The target was a PIR superfamily protein from Erwinia.

Target sequence: MQNDDSKRCLNISPVKEVSACLHSSEMEKKREYNNAYTAFIKNINLNKKDFINYDDVINGISKAKEFYDGYIRNECFAFASQLIKDSPAYQGIYSQCMINFYRQRIDFYKTYDFE

Starting binder sequence: SEEEEKEKELLIADLKKFLKLFAWFNGESVSSSSSSSSENFGLSPETREIFLQNAKAFYPELSEEEIEAIARSVYEASQ

Structure prediction before any mutation:
């Protein structure tokens, strides 16, 4: 699915501020992602008795988030690094990449059913 | 000047890489010939439009005509 935040930023004027707009969108999506994670953990805790290995579930999910954060940072860095370092295009590609990964994981946290 | 020519060559190479990355993020390839033409650089019309908007914003040193010519050359080289 195409990132609507990306499309919104491309229509702003003046054009030179597109990368800053994308970075702001990345930060907002990061906040939404962390909120989705927190809600996911809260839902597990509300249903704690339904998990025979609760500690392992929580520890695994927490570690998985740590690895996902590192994974996306490095992959988006690698993609952006094909471009001139710190250019508007570099910054734009990095932000678009991060937004896409955050959106994917938000969807996972909001739709995954332990049932 | 020689410095200006080198800087422009870097920007052109950079735009070529940007096009390929942009296509990839939209689930397309510059070499996709079944749904597009050289006029669209191998992209769907929607993706072409968004690419041009991005390229104008990120490569203001290049004219829209230059950006289109460069994108077309990437498509042609992939055939």
């Amino acid at each position: 699915m195409q990132n609507d935040d990306s499309k919104r930023c491309l229509n702003i004027s003046p054009v030179k501020e597109v990368s800053a707009c994308l970075h702001s969108s990345e930060m907002e999506k990061k906040r939404e992602y962390n909120n989705a994670y927190t809600a996911f953990i809260k839902n597990i805790n509300l249903n704690k008795k339904d998990f025979i290995n609760y500690d392992d579930v929580i520890n695994g999910i927490s570690k998985a988030k740590e690895f996902y954060d590192g994974y996306i940072r490095n992959e988006c860095f690698a993609f952006a690094s094909q471009l001139i370092k710190d250019s508007p295009a570099y910054q734009g590609i990095y932000s678009q990449c991060m937004i896409n990964f955050y959106r994917q994981r938000i969807d996972f946290y909001k739709t995954y059913d332990f049932e | 000047s020689e410095e200006e020519e080198k800087e422009k060559e870097l920007l052109i190479a950079d735009l070529k890489k940007f096009l390929k990355l942009f296509a990839w993020f939209n689930g397309e390839s510059v070499s996709s010939s079944s749904s597009s033409s050289s006029e669209n650089f191998g992209l769907s019309p929607e993706t072409r439009e968004i690419f041009l908007q991005n390229a104008k914003a990120f490569y203001p040193e290049l004219s829209e005509e230059e950006i289109e010519a460069i994108a077309r050359s990437v498509y042609e080289a992939s055939q």

The structures and outcomes described here all came from a prediction model, and none from an assay.

The first step changed leucine 10 to tyrosine in the binder's first helix, where the leucine only grazed the target's Ile84. The model left the interface about as strong as before. The tyrosine rested more fully against Ile84, but that brought no evident benefit, and the starting design remained the baseline.

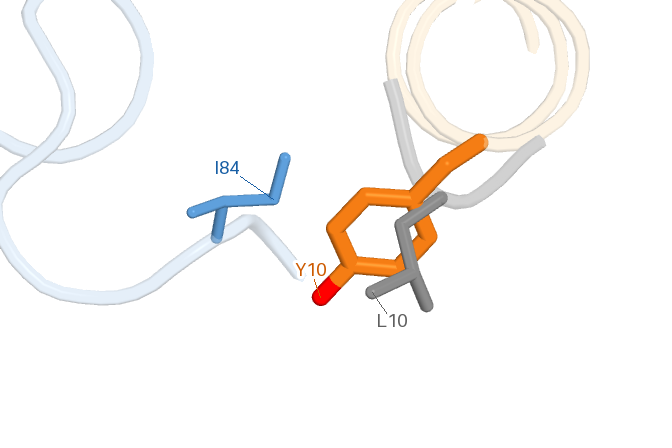
Leucine 10 to tyrosine beside Ile84, with the old side chain in gray, the new one in orange and the target in blue. Each close-up shows one of several predicted models, with close polar atoms joined by dashes; a bond that most other predictions lack is treated as absent in the text.

Next came asparagine 54 to glutamine in the second helix, where the asparagine lay against the target's Leu10. The prediction was for enhanced binding, and this became the baseline. Gln54 formed a hydrogen bond with the target's Gln96, probably because the extra methylene brought its amide within reach. The binder's Ile50 and Phe58 also picked up the target's Asn3 and Ser19, respectively.

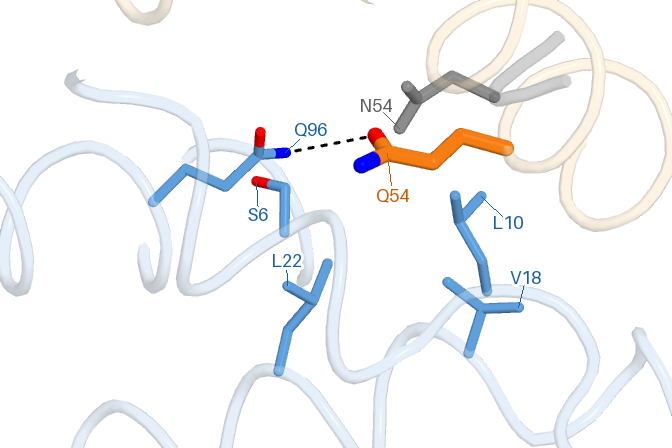
Asparagine 54 to glutamine, with the target's Ser6, Leu10 and Gln96.

Aspartate 14 to tryptophan replaced a first-helix residue that sat against the target's Leu83 and Ile84 and hydrogen-bonded to the Ile84 backbone. The modelled hold on the target became far looser. The model could no longer place the binder with confidence, so there were no new contacts to interpret. A bulky indole probably could neither fit there nor replace the carboxylate's bond.

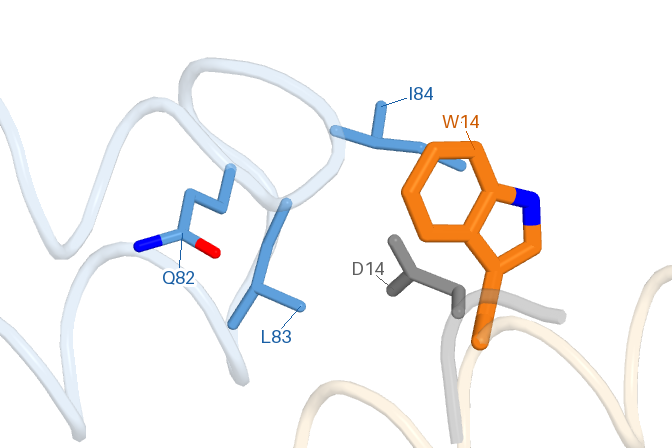
Aspartate 14 to tryptophan, with the target's Gln82, Leu83 and Ile84.

One helical turn along, phenylalanine 18 to tyrosine altered a ring that lay on the target's Leu83 and Ile93. In the model, the interface held at about the same strength. The tyrosine kept both neighbors and reached the target's Ala89, while the binder's Phe58 lost the target's Ser19. The site seemed to tolerate a hydroxyl without rewarding it, and the baseline kept phenylalanine.

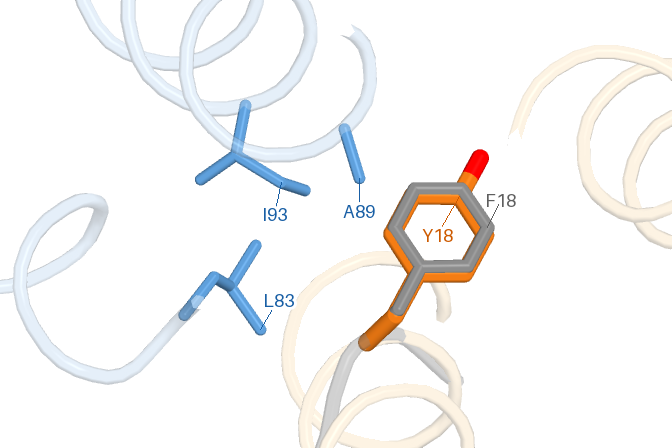
Phenylalanine 18 to tyrosine, with the target's Leu83, Ala89 and Ile93.

Aspartate 14 to asparagine returned to the residue bonded to the backbone of the target's Ile84, preserving its size while removing its charge. Predicted binding fell, and the aspartate stayed. Asn14 still lay against the target's Leu83 and Ile84, but the hydrogen bond was gone. Shape alone was apparently not enough, perhaps because a carboxylate accepts a bond from a backbone NH better than a neutral amide does.

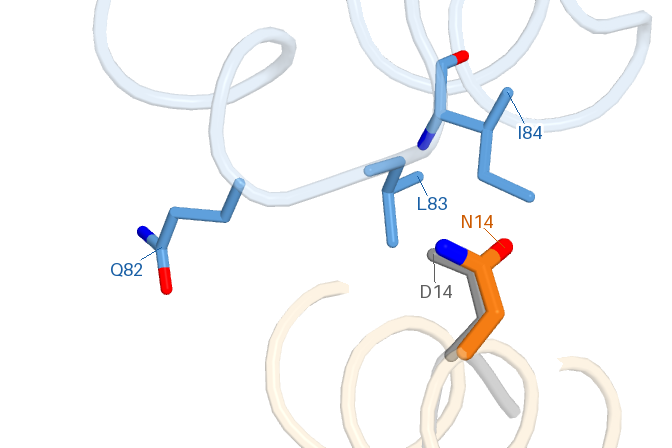
Aspartate 14 to asparagine, with the target's Gln82, Leu83 and Ile84.

In the second helix, alanine 57 to histidine enlarged a side chain that nestled against the target's Val15 and Val18. The computed grip loosened, so this was set aside. The histidine touched the target's Ser13 and Val15 and bonded to the Ser13 backbone, but gave up Val18. The binder's Gln54 gained the target's Leu10, while Phe58 lost the target's Ser19. The new bond probably could not repay the loss of a snug nonpolar fit.

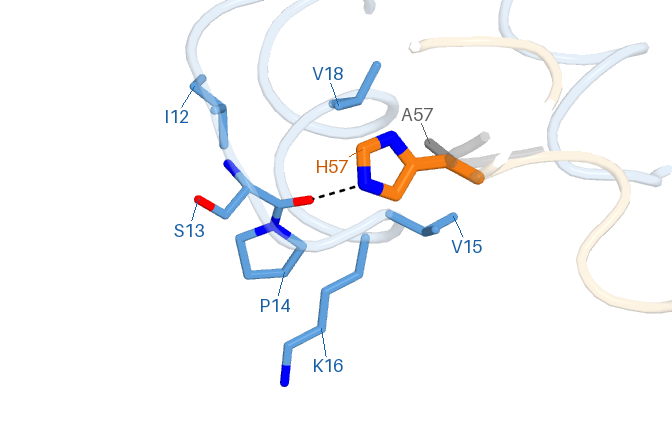
Alanine 57 to histidine, with the target's Ser13, Val15 and Val18.

Glutamine 53 to glutamate put a charge on a second-helix residue resting on the target's Leu10. The model found the interface essentially as strong, and the baseline stood. Glu53 kept that contact, presumably through the aliphatic stem both residues share. Elsewhere the binder's Phe25 lost its contact with the target's Ile93 and its backbone bond to the target's Asn100, at no apparent cost.

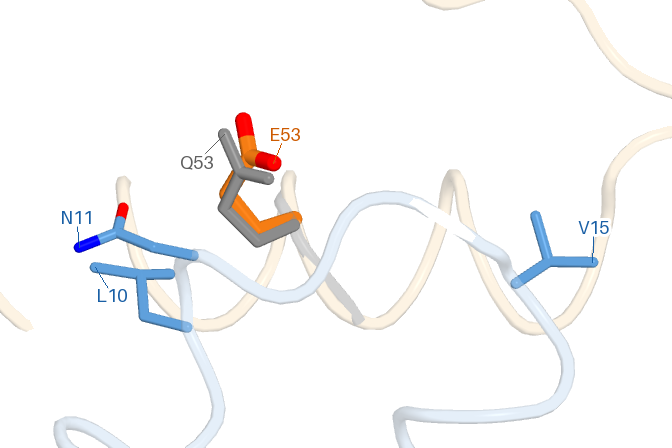
Glutamine 53 to glutamate, with the target's Leu10, Asn11 and Val15.

The following step paired leucine 10 to phenylalanine with phenylalanine 25 to lysine, both in the first helix. In the baseline, Leu10 touched the target's Ile84, while Phe25 lay against the target's Phe79, Ile93 and Cys97 and bonded through its backbone to Asn100. The pair reduced predicted binding and was dropped. Phe10 still met Ile84, but Lys25 retained only Cys97, and the binder's Trp24 came to lie against Phe79. A charge in that hydrophobic patch was the likelier culprit, though neither substitution was tested alone.

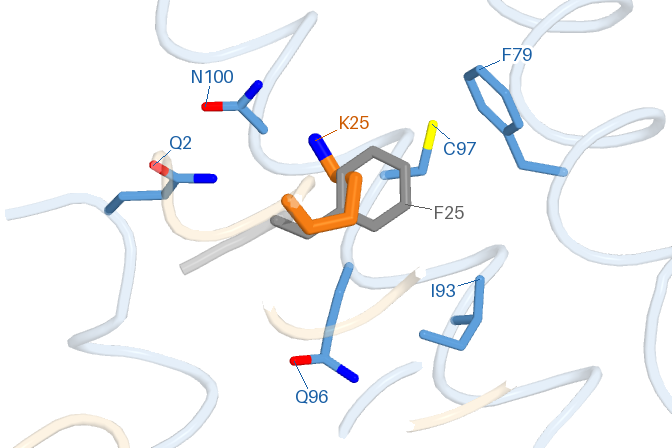
Phenylalanine 25 to lysine, with the target's Phe79, Ile93, Cys97 and Asn100.

Phenylalanine 18 to asparagine exchanged the ring on the target's Leu83 and Ile93 for a short amide. The modelled hold was looser, and the ring stayed. Asn18 only brushed the target's Leu83, Ala89 and Ile93. The binder's Gln54 found a bond to the target's Ser6, but Leu21 lost the target's Gln82 and Phe25 its backbone bond to the target's Asn100. Since tyrosine had been tolerated, this position probably needed bulk to cover the nonpolar surface.

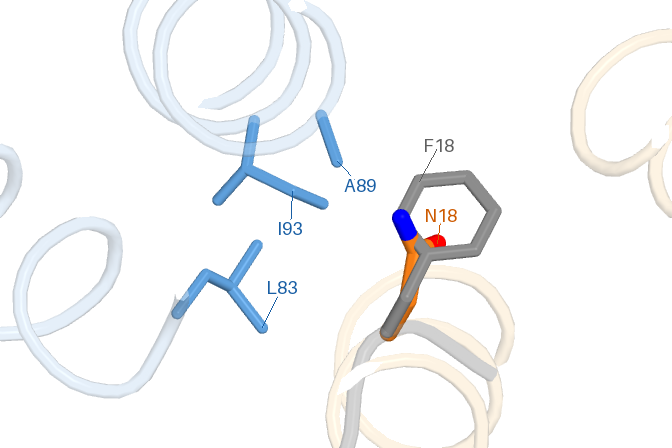
Phenylalanine 18 to asparagine, with the target's Leu83, Ala89 and Ile93.

Glutamine 53 to isoleucine offered the target's Leu10 a hydrophobic neighbor in place of the glutamine resting on it. The modelled interface was about as strong as the baseline's, which was retained. Ile53 made the same contact, and with glutamate also accepted, the position seemed fairly indifferent to polarity.

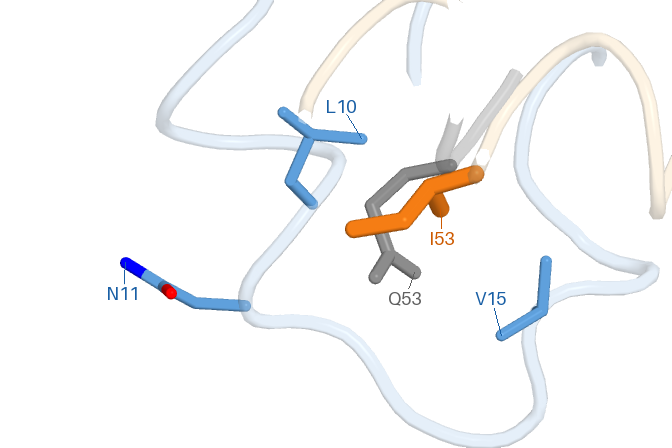
Glutamine 53 to isoleucine, with the target's Leu10, Asn11 and Val15.

Lysine 20 to arginine involved a first-helix residue with no consistent contact with the target. Predicted binding hardly moved, and the lysine stayed. The arginine found no lasting partner either, so one positive charge had probably just replaced another in solvent.

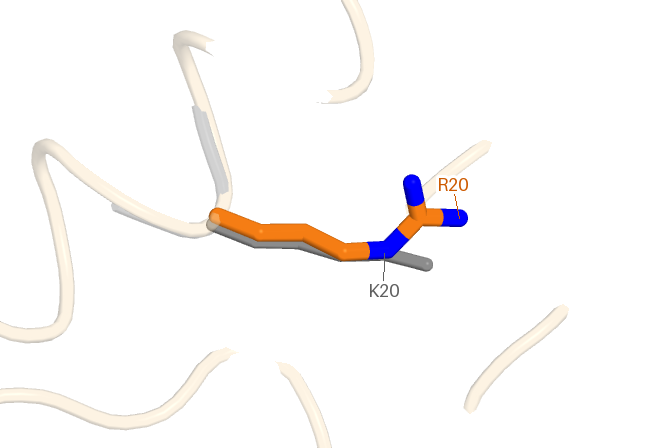
Lysine 20 to arginine, with no target residue near enough to be drawn.

Isoleucine 50 to valine shortened a second-helix side chain that touched the target's Asn3 and Leu10. The computed hold was neither tighter nor looser, and the baseline was unchanged. The valine kept Leu10 and traded Asn3 for the target's Lys7, which suggested that the missing carbon had contributed little.

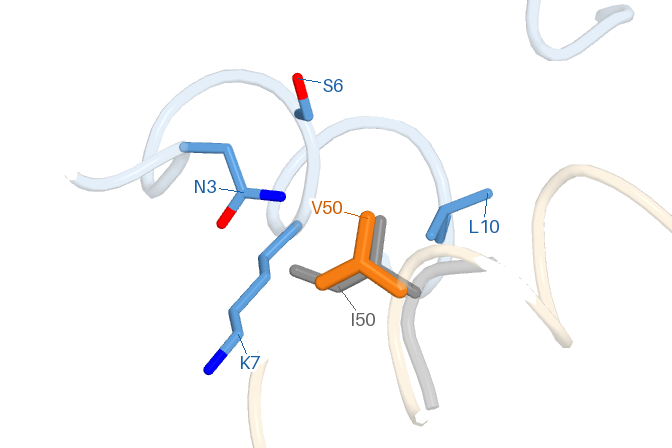
Isoleucine 50 to valine, with the target's Asn3, Lys7 and Leu10.

Phenylalanine 25 to leucine revisited the residue lying against the target's Phe79, Ile93 and Cys97, with its backbone bonded to Asn100. The model strengthened the interface by a large margin, and this became the baseline. Leu25 kept all those interactions and added the target's Gln96. The binder's Trp24 settled on Phe79, while Leu21 let go of Ile93. A branched aliphatic side chain may have seated better than a flat ring, although these modest contact changes did not fully explain so large a gain.

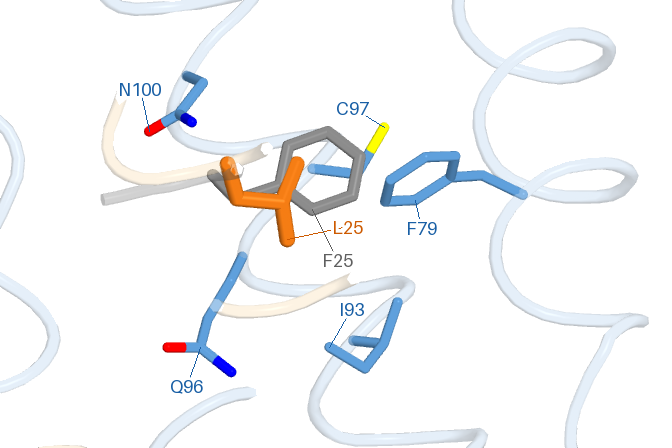
Phenylalanine 25 to leucine, with the target's Phe79, Ile93, Gln96, Cys97 and Asn100.

Lysine 20 to arginine was then repeated on this baseline, where the lysine still had no regular partner on the target. The prediction was for essentially unchanged binding, and the substitution was not kept. Arg20 again formed no stable contact, consistent with a position outside the interface.

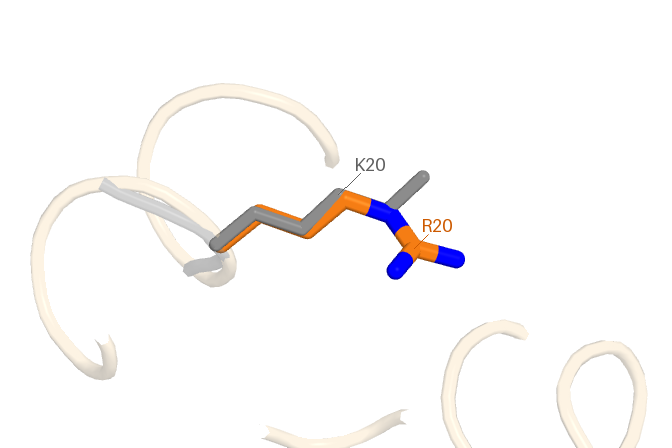
Lysine 20 to arginine, with no target residue within drawing range.

Isoleucine 50 to glutamine made a polar residue of one that now touched the target's Asn3, Lys7 and Leu10. The modelled grip stayed about the same, as did the baseline. Gln50 retained only Leu10, and the binder's Glu46 no longer lay against Lys7. Those contacts near the target's N terminus apparently carried little weight.

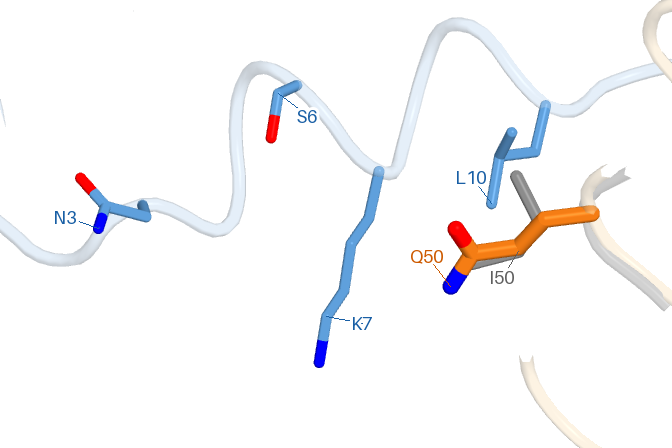
Isoleucine 50 to glutamine, with the target's Asn3, Lys7 and Leu10.

Glutamate 46 to methionine neutralized a second-helix residue that rested on the target's Lys7 and formed a salt bridge with it. The model left the interface about equally strong, and the glutamate was retained. Met46 lay along the lysine without the ionic bond. Exposed salt bridges often contribute little because water competes for both charges, and that may have been true here.

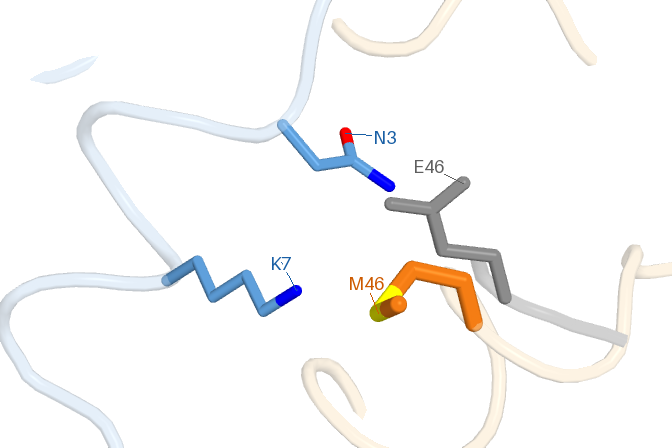
Glutamate 46 to methionine, with the target's Asn3 and Lys7.

Leucine 21 to tyrosine enlarged a first-helix residue set against the target's Phe79, Gln82 and Leu83. Predicted binding declined, so the leucine stayed. Tyr21 kept Gln82 and Leu83 but lost Phe79. The binder's Lys17 gained a bond to the Gln82 backbone, and Ile50 lost the target's Asn3. The ring was probably too long and rigid for the space the leucine had filled.

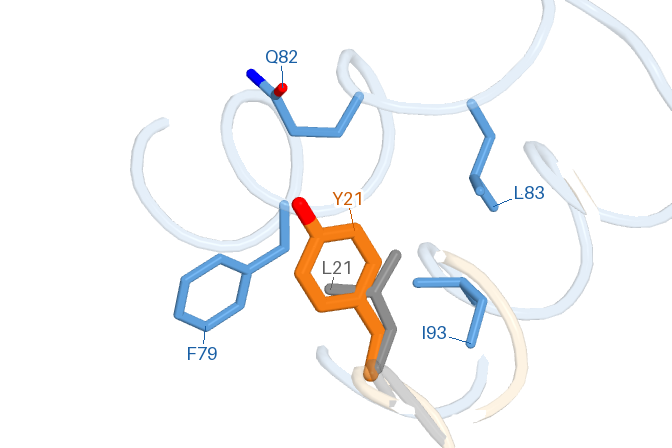
Leucine 21 to tyrosine, with the target's Phe79, Gln82, Leu83 and Ile93.

Leucine 25 to alanine trimmed the residue that touched the target's Phe79, Ile93, Gln96 and Cys97 and bonded through its backbone to Asn100. The computed hold loosened, and the baseline stood. Ala25 kept only Gln96. The binder's Phe18, Leu21 and Trp24 picked up the target's Ala89, Ile93 and Cys97, respectively, without making up the loss. Leucine's advantage over phenylalanine therefore seemed to come from fitting the site rather than simply being smaller.

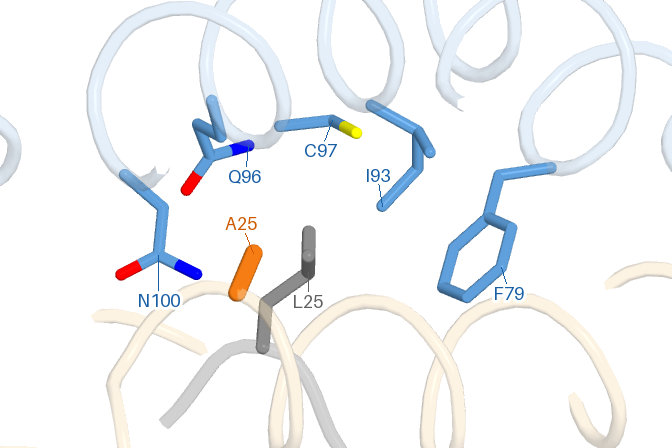
Leucine 25 to alanine, with the target's Phe79, Ile93, Gln96, Cys97 and Asn100.

Another step combined tryptophan 24 to histidine, in the first helix, with glutamine 53 to valine, in the second. The tryptophan had rested on the target's Phe79 and the glutamine on the target's Leu10. Together they strengthened the modelled interface, and both entered the baseline. His24 and Val53 kept the same partners, so the contacts did not explain the gain, and neither substitution could be credited separately.

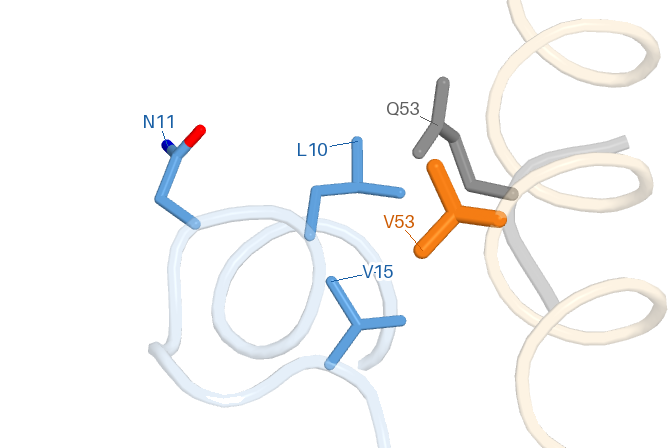
Glutamine 53 to valine, with the target's Leu10, Asn11 and Val15.

That design was the best of the run, with a confidently modelled interface and far better predicted binding than the start. It carried tryptophan 24 to histidine, phenylalanine 25 to leucine, glutamine 53 to valine and asparagine 54 to glutamine.

Final binder sequence: SEEEEKEKELLIADLKKFLKLFAHLNGESVSSSSSSSSENFGLSPETREIFLVQAKAFYPELSEEEIEAIARSVYEASQ

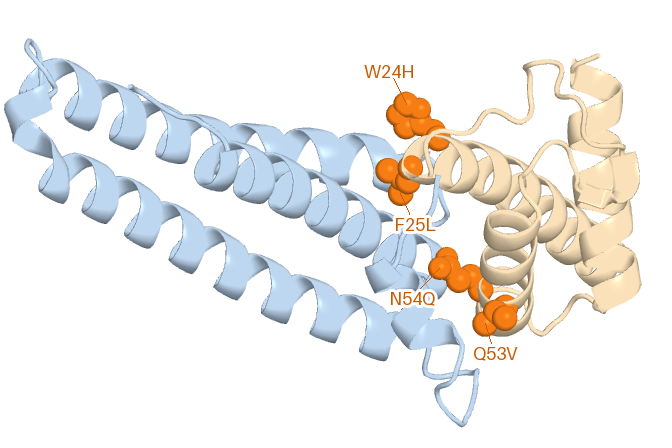
The whole final complex, with the target in pale blue, the binder in pale orange and the side chains that differ from the start as orange spheres.

Overall, the predictions favored a first helix that covered the target's hydrophobic patch of Phe79, Leu83, Ile93 and Cys97 with well-fitted side chains: an aromatic ring at binder position 18 and leucines at 21 and 25. Beside them, position 14 did best with aspartate bonded to the backbone of the target's Ile84. On the second helix, the model preferred a glutamine at 54 that could reach the target's Gln96 and a small alanine at 57 against the target's Val15 and Val18. The binder's Phe58 and Tyr59 also made contact but were never varied, and His24 and Val53 were favored only as a pair. Binder positions 10, 20, 46, 50 and 53 tolerated the single substitutions tried. The things to avoid, by these predictions, were losing the carboxylate at 14, a small polar residue at 18, bulky rings at 21 or 57, and too little bulk, or probably a charge, at 25.